# Designing a nanobody against the sulfurtransferase subunit TusD

A phenylalanine on one helix of TusD, the sulfurtransferase complex subunit from Methylococcales, formed the hydrophobic center of the site studied here. Around it lay small helical residues, a proline-rich loop and a β-strand with backbone available for hydrogen bonding. The binder was a 122-residue nanobody.

Target sequence: MKFALMINGGPYTSQGANSAYGFAVAALAQGHEVLRVFFYGDGVYNAMRDMRPPADEPPLLTGWQALADRHGVDLVICSAAAERRGVLGIGEDVGDSGIAEGFRVAGLGLWVDACLAADRVLVFHG

Starting binder: EVQLQASGGGLVQAGGSLRLSCAASGSVFGLYIMAWYRQSPGKERELVAKSDPLITTYADSVKGRFTISNDAAKNTVDLQMNSLKPEDTAVYYCNALVFFLSDSTAEEEDVWGQGTQVTVSS

Computed backbone of the complex, before any changes:
Amino acid sequence: MKFALMINGGPYTSQGANSAYGFAVAALAQGHEVLRVFFYGDGVYNAMRDMRPPADEPPLLTGWQALADRHGVDLVICSAAAERRGVLGIGEDVGDSGIAEGFRVAGLGLWVDACLAADRVLVFHG
Amino acid sequence: EVQLQASGGGLVQAGGSLRLSCAASGSVFGLYIMAWYRQSPGKERELVAKSDPLITTYADSVKGRFTISNDAAKNTVDLQMNSLKPEDTAVYYCNALVFFLSDSTAEEEDVWGQGTQVTVSS
């Protein structure tokens, strides 16, 4: 089964991001595919390179990066949502945005493409 | 409907080993955040081991002796208990967060298994 996941909630502020990660791991372990994870709204904060979670909380950023590296999960941050929240640089040199490796920035068109390709579309709210 | 079934308990001499197993059944999509708890008479239920995909946690009293493991393909979680002591005597409960699918989301449910008795004689 092919999944497309949308995450609307930030890391460590609600269960939405943690639940989405747990679902992605479970899906991959069951032999399913996670085609794309699209970070929308406050979900864009999940990709911040310099997060420092408390020691007793899961290192979600590292987890996402491992899924992208080991399973080819396409991690996409909504460009408009990221710009609105100031997590991207402005001007010609936007490459130093504080976005962690393994994430890419794109518009909602990639979300639509994922929805068309997936067997199931799941939204995890913050 | 999701059910967790715990097994593998029994009577064992101090220094011995047991392997507890917990299997999920029903319309289970998958498990994550799996745990074993135990409860002795007159005491509160305590965490023994917890397996999050990113972090494994053990109670100090069992570190180095117990190992939690899972088989995601079979939806099972096991607890290997070595070097057992009389103070490990308790009813052991498995617990998991379980996913099931709806049309537009994955629902989570916190599910408990029935206990299995572990008795360690000196």

All structures and binding effects below came from structure prediction, so they are plausible estimates rather than measurements. Residues are numbered sequentially along each chain, not by an antibody scheme.

In the starting model, binder residues Phe29 (CDR1) and Phe99, Leu101 and Ala106 (CDR3) gathered around the target's Phe23. CDR2 rested against target Tyr21 and the Pro58–Leu60 loop, while CDR3 hydrogen-bonded to the strand running from Arg120 to Phe124. Each round changed the reference, meaning the best design so far, and was compared with it.

## 1. Ser104Gly

With Ser104Gly installed, the design was predicted to be an equivalent binder. In CDR3, Ser104 had formed a backbone-to-backbone hydrogen bond with target Val123, whereas glycine only grazed Val121, Leu122 and Val123. Glycine can make the same bond, but its flexibility may have loosened the pairing. The loss carried no evident cost, and the reference was kept.

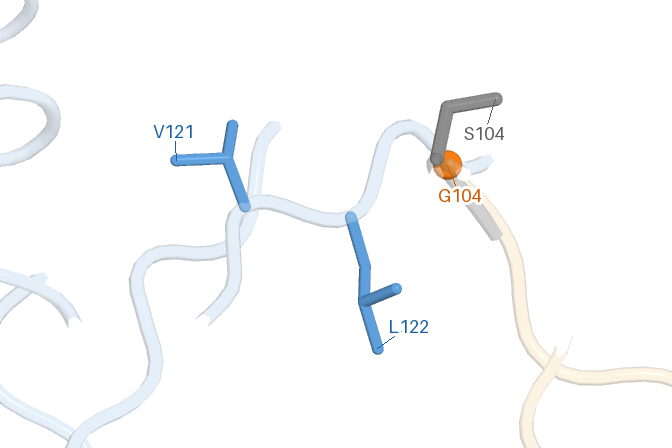
Ser104Gly near target Val121 and Leu122, with the old side chain in gray, the new one in orange and target residues in blue. Throughout, dashed lines are the polar contacts of just the one model drawn; the description keeps to bonds found in a majority of the models.

## 2. Phe99Leu

The next change was Phe99Leu, and predicted affinity worsened. The CDR3 phenylalanine had lain against Gly22 and Phe23 of the target helix; with leucine, the binder could not be placed reliably. Glycine leaves a flat patch on a helix, which a broad ring probably covered better than a smaller, branched side chain. Phe99 was retained.

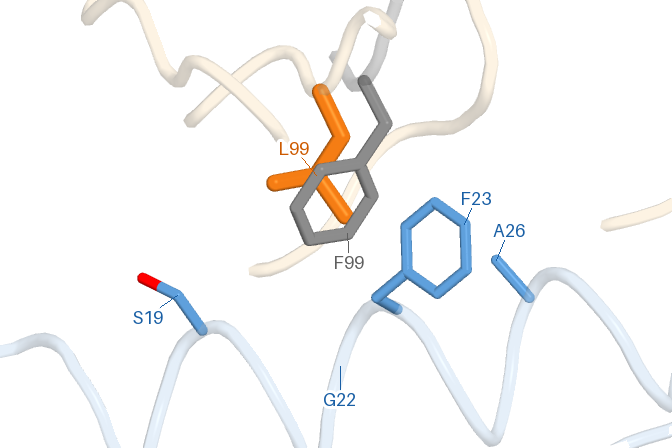
Phe99Leu with target Ser19, Gly22, Phe23 and Ala26.

## 3. Leu101Arg

Leu101Arg weakened predicted binding. Leu101, also in CDR3, had contacted the target rings of Phe3 and Phe23, and the arginine variant gave no dependable model of the complex. A positive charge was probably ill suited to this nonpolar patch, particularly with target Arg120 nearby. The change was discarded.

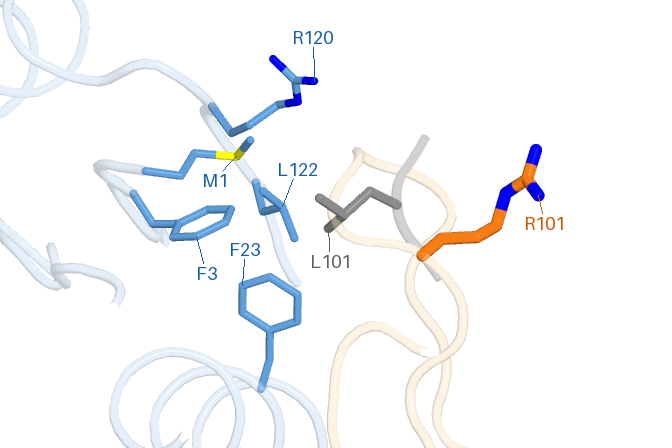
Leu101Arg with target Met1, Phe3, Phe23, Arg120 and Leu122.

## 4. Ile55Ser

For Ile55Ser, predicted binding stayed about level with the reference. The CDR2 isoleucine had leaned on target Pro58 and Pro59, while the small, polar serine made no consistent contact. This hydrophobic contact thus appeared dispensable, perhaps because the binder's Leu54 covered the same prolines. The reference was unchanged.

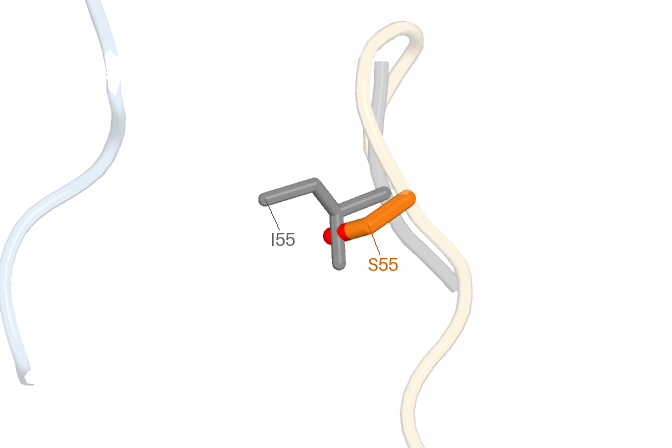
Ile55Ser, with the old binder superimposed on the new pose and no target residue near enough to be drawn.

## 5. Leu101Tyr + Asp103Tyr

Leu101Tyr + Asp103Tyr was computed to reduce affinity sharply. Before the change, Leu101 had sat against target Phe3 and Phe23, and Asp103 had just reached Val121. Afterwards the binder's position was uncertain. Two bulky rings may have crowded this stretch of CDR3, although their effects could not be separated. Neither was adopted.

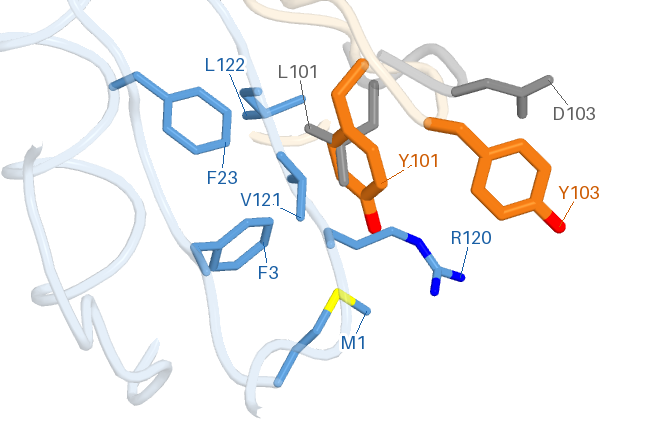
Leu101Tyr + Asp103Tyr with target Phe3, Phe23, Arg120, Val121 and Leu122.

## 6. Leu54Phe

With Leu54Phe in CDR2, the design was predicted to be a superior binder. Phenylalanine kept the leucine's contacts with target Tyr21, Pro58, Pro59 and Leu60 and extended to Gly63. Aromatic rings pack well against both tyrosine and proline, so the larger side chain plausibly filled this surface more completely.

Elsewhere, binder Tyr32 gained contact with target Val25, Pro53 with Tyr21, and framework Ala72 with Ala29, while Ile55 lost Pro58. This design became the reference.

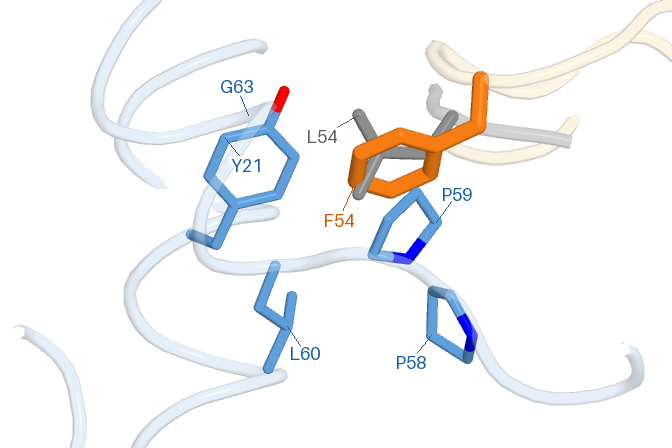
Leu54Phe with target Tyr21, Pro58, Pro59, Leu60 and Gly63.

## 7. Tyr32Lys + Glu108Pro

This round combined Tyr32Lys + Glu108Pro, and modelled affinity fell. In CDR1, Tyr32 had covered target Gly22 and Val25, but lysine found no stable partner. In CDR3, proline still touched target Ser19 but could not reproduce the glutamate's hydrogen bond to it.

The binder also shifted: Phe54 left target Tyr21 and Pro58 for Val25, Ala66 and Leu67, and Pro53 lost Tyr21. Either change could have been responsible, and both were dropped.

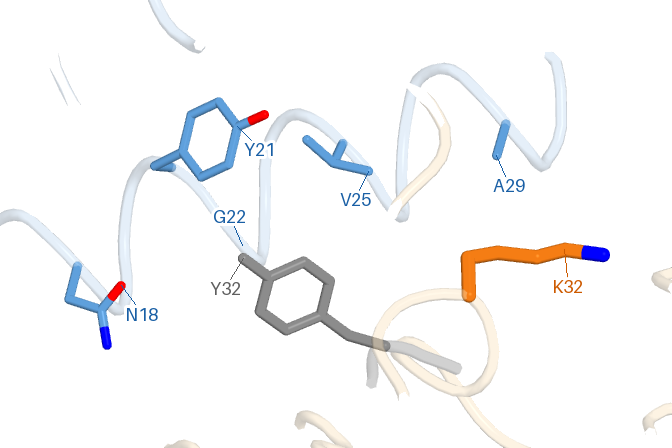
Tyr32Lys with target Asn18, Tyr21, Gly22, Val25 and Ala29.

## 8. Tyr32Leu

Tyr32Leu lowered predicted affinity. Leucine gave up the ring's packing on target Gly22 and Val25 and only brushed Val25 and Ala26. Binder Pro53 and Phe54 again lost target Tyr21, and Phe29 lost Ala27. New contacts from binder Asp52 to Val25, and from Phe54 to Val25 and Ala66, evidently did not compensate.

Both replacements of Tyr32 had thus coincided with CDR2 leaving Tyr21, suggesting that the ring helped seat the binder on the helix. Tyrosine was kept.

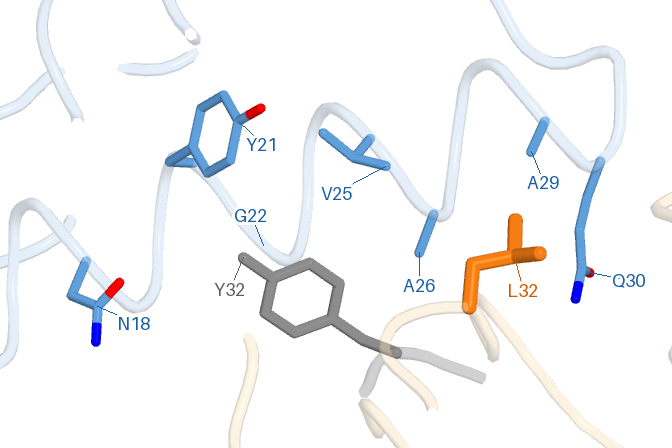
Tyr32Leu with target Tyr21, Gly22, Val25 and Ala26 among the surrounding residues.

## 9. Gly30Ala

For Gly30Ala, predicted binding improved over the reference. The CDR1 glycine had made only glancing contact with target Ala26 and Gln30, whereas the added methyl group packed against Ala26. It may have filled a small gap or restrained the loop.

Binder Phe29 gained a backbone hydrogen bond to target Gln30, Ala72 packed against that glutamine, and Phe99 reached Ala26, although Phe54 lost Leu60. The new reference carried Gly30Ala + Leu54Phe.

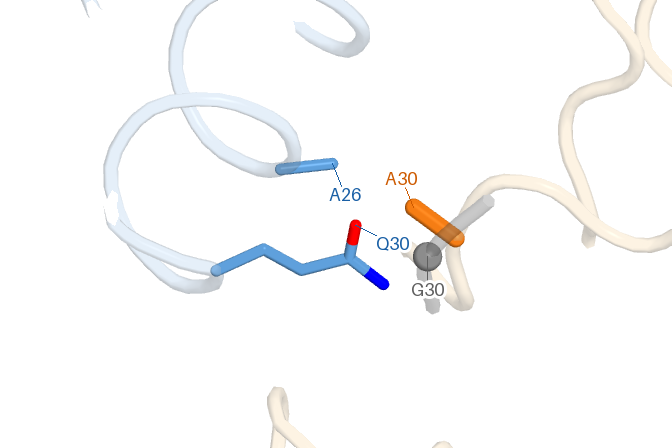
Gly30Ala with target Ala26 and Gln30.

## 10. Phe54Tyr + Phe99Leu

Phe54Tyr + Phe99Leu produced a large predicted loss of affinity. Tyr54 preserved the contacts with target Tyr21, Pro58 and Pro59 and added Leu60. Leu99 held on to target Phe23 but lost Gly22 and Ala26, and binder Ala30 also parted from Ala26.

Reduced coverage of the helix was a likely contributor, since Phe99Leu alone had been unfavorable in round 2. The effect of the new hydroxyl at position 54 remained unresolved. The pair was rejected.

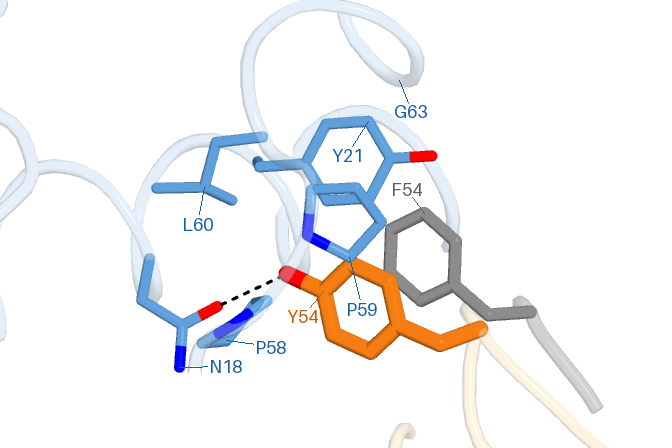
Phe54Tyr with target Tyr21, Pro58, Pro59, Leu60 and Gly63.

## 11. Phe29Trp + Leu101Phe

With Phe29Trp + Leu101Phe installed, the design was predicted to be a far inferior binder. Binder Phe29 had nestled among target Phe3, Phe23, Ala27 and His32, with a backbone hydrogen bond to Gln30. Leu101 had shared Phe3 and Phe23 and also touched Arg120.

The variant yielded no trustworthy binding geometry. Enlarging two side chains that met the same target rings may have overfilled the space, but neither could be singled out. The reference stood.

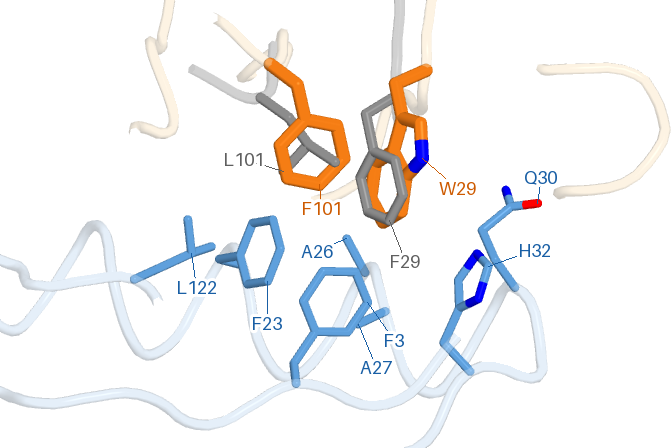
Phe29Trp + Leu101Phe with target Phe3, Phe23, Ala27, Gln30 and His32.

## 12. Phe54Leu + Ala106Pro

The pair Phe54Leu + Ala106Pro came next, and computed affinity worsened greatly. Leu54 kept target Tyr21, Pro58 and Pro59 and picked up Leu60. In CDR3, Pro106 kept the alanine's contacts with target Phe23 and Phe124 and added Leu122, while Leu101 reached Met1. However, binder Ala30 and Phe99 lost target Ala26, and Ala72 lost its packing on Gln30.

Undoing the change from round 6 probably accounted for part of the decline. Proline may also have constrained the loop unfavorably, but it was not tested alone. Both changes were set aside.

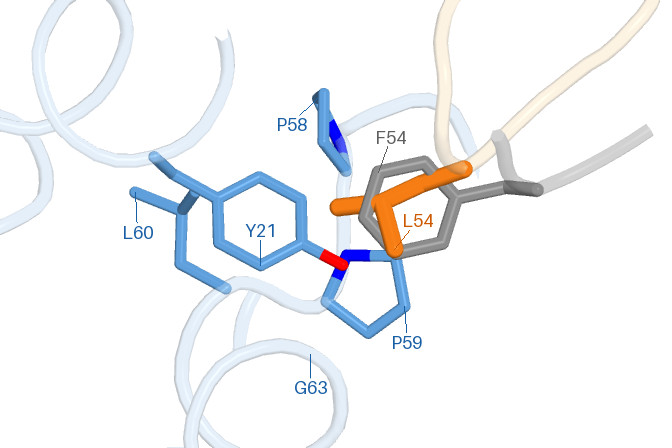
Phe54Leu with target Tyr21, Pro58, Pro59, Leu60 and Gly63.

## 13. Asp103Ser

Asp103Ser had no clear effect on predicted binding. Aspartate and serine alike only skimmed target Arg120 and Val121. Despite the nearby arginine, the negative charge at this CDR3 position apparently contributed little. The reference kept Asp103.

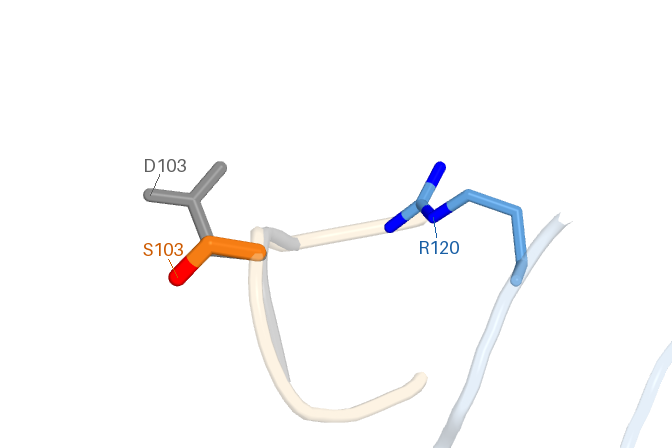
Asp103Ser with target Arg120.

## 14. Leu101Val

For Leu101Val, predicted binding deteriorated relative to the reference. Valine maintained contact with target Phe23 and gained Leu122, but lost Phe3 and Arg120, probably because it was too short to span the patch. Together with the earlier arginine and aromatic variants, this suggested that the position suited a nonpolar side chain of leucine's size and shape. Leu101 stayed.

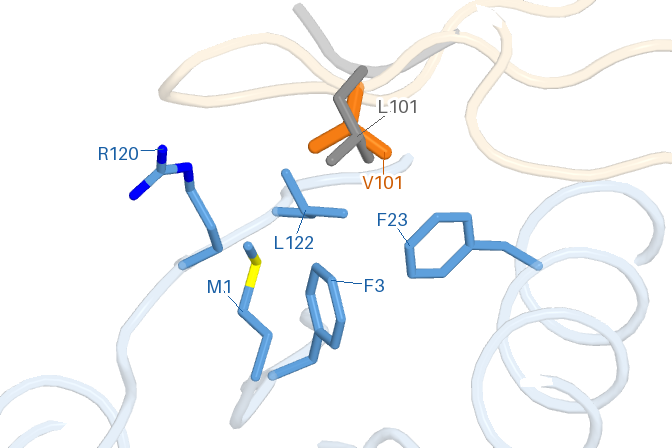
Leu101Val with target Met1, Phe3, Phe23, Arg120 and Leu122.

## 15. Phe100Val + Ser102Gly

Phe100Val + Ser102Gly was predicted to enhance affinity. Neither phenylalanine nor valine at CDR3 position 100 contacted the target consistently, and Gly102 kept the serine's backbone hydrogen bond to target Arg120. The local contacts therefore did not explain the gain.

Farther away, binder Tyr32 gained a hydrogen bond to the backbone of target Asn18 and packed on Ser19, and Phe54 recovered Leu60. Ala30 and Phe99 lost target Ala26, and Thr105 lost its hydrogen bond to the Val123 backbone. The smaller residues may have let CDR3 settle differently, though neither could be credited individually. Both were carried forward.

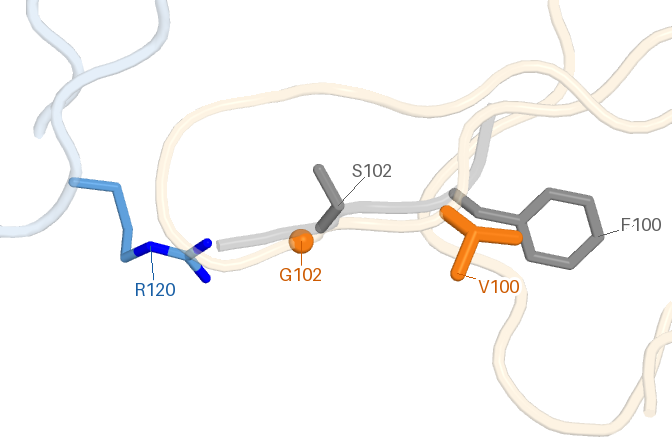
Phe100Val + Ser102Gly with target Arg120.

## The best design and what the target favors

The best design carried Gly30Ala + Leu54Phe + Phe100Val + Ser102Gly. It was predicted to bind far better than the starting nanobody, with a confidently modelled interface.

Final binder: EVQLQASGGGLVQAGGSLRLSCAASGSVFALYIMAWYRQSPGKERELVAKSDPFITTYADSVKGRFTISNDAAKNTVDLQMNSLKPEDTAVYYCNALVFVLGDSTAEEEDVWGQGTQVTVSS

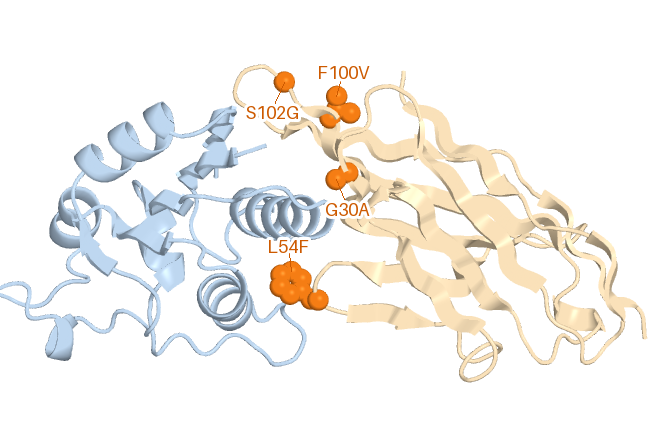
The whole final complex, with the target in pale blue, the binder in pale orange and side chains that differ from the start as orange spheres.

The predictions favored a closely fitted hydrophobic cluster around target Phe23, made of binder Phe29, Phe99, Leu101 and Ala106. They preferred aromatic rings at binder positions 32 and 99 over the flat helix surface at Gly22, and phenylalanine over leucine at position 54 against target Tyr21 and the Pro58–Leu60 loop. Alanine was preferred to glycine at binder position 30, and Val100 and Gly102 were favored as a pair.

Hydrogen bonds bordered this core, linking binder Phe29, Ala72 and Asn75 to target Gln30, Tyr32 to Asn18, Glu108 to Ser19, Gly102 to Arg120, and Ser104 to Val123. Binder positions 55, 103 and 104 each tolerated a smaller residue.

The predictions argued against replacing the rings at binder positions 32, 54 or 99 with leucine, and against charging or shortening Leu101. Larger aromatics at position 101 were also disfavored, although they were tested only alongside a second bulky change.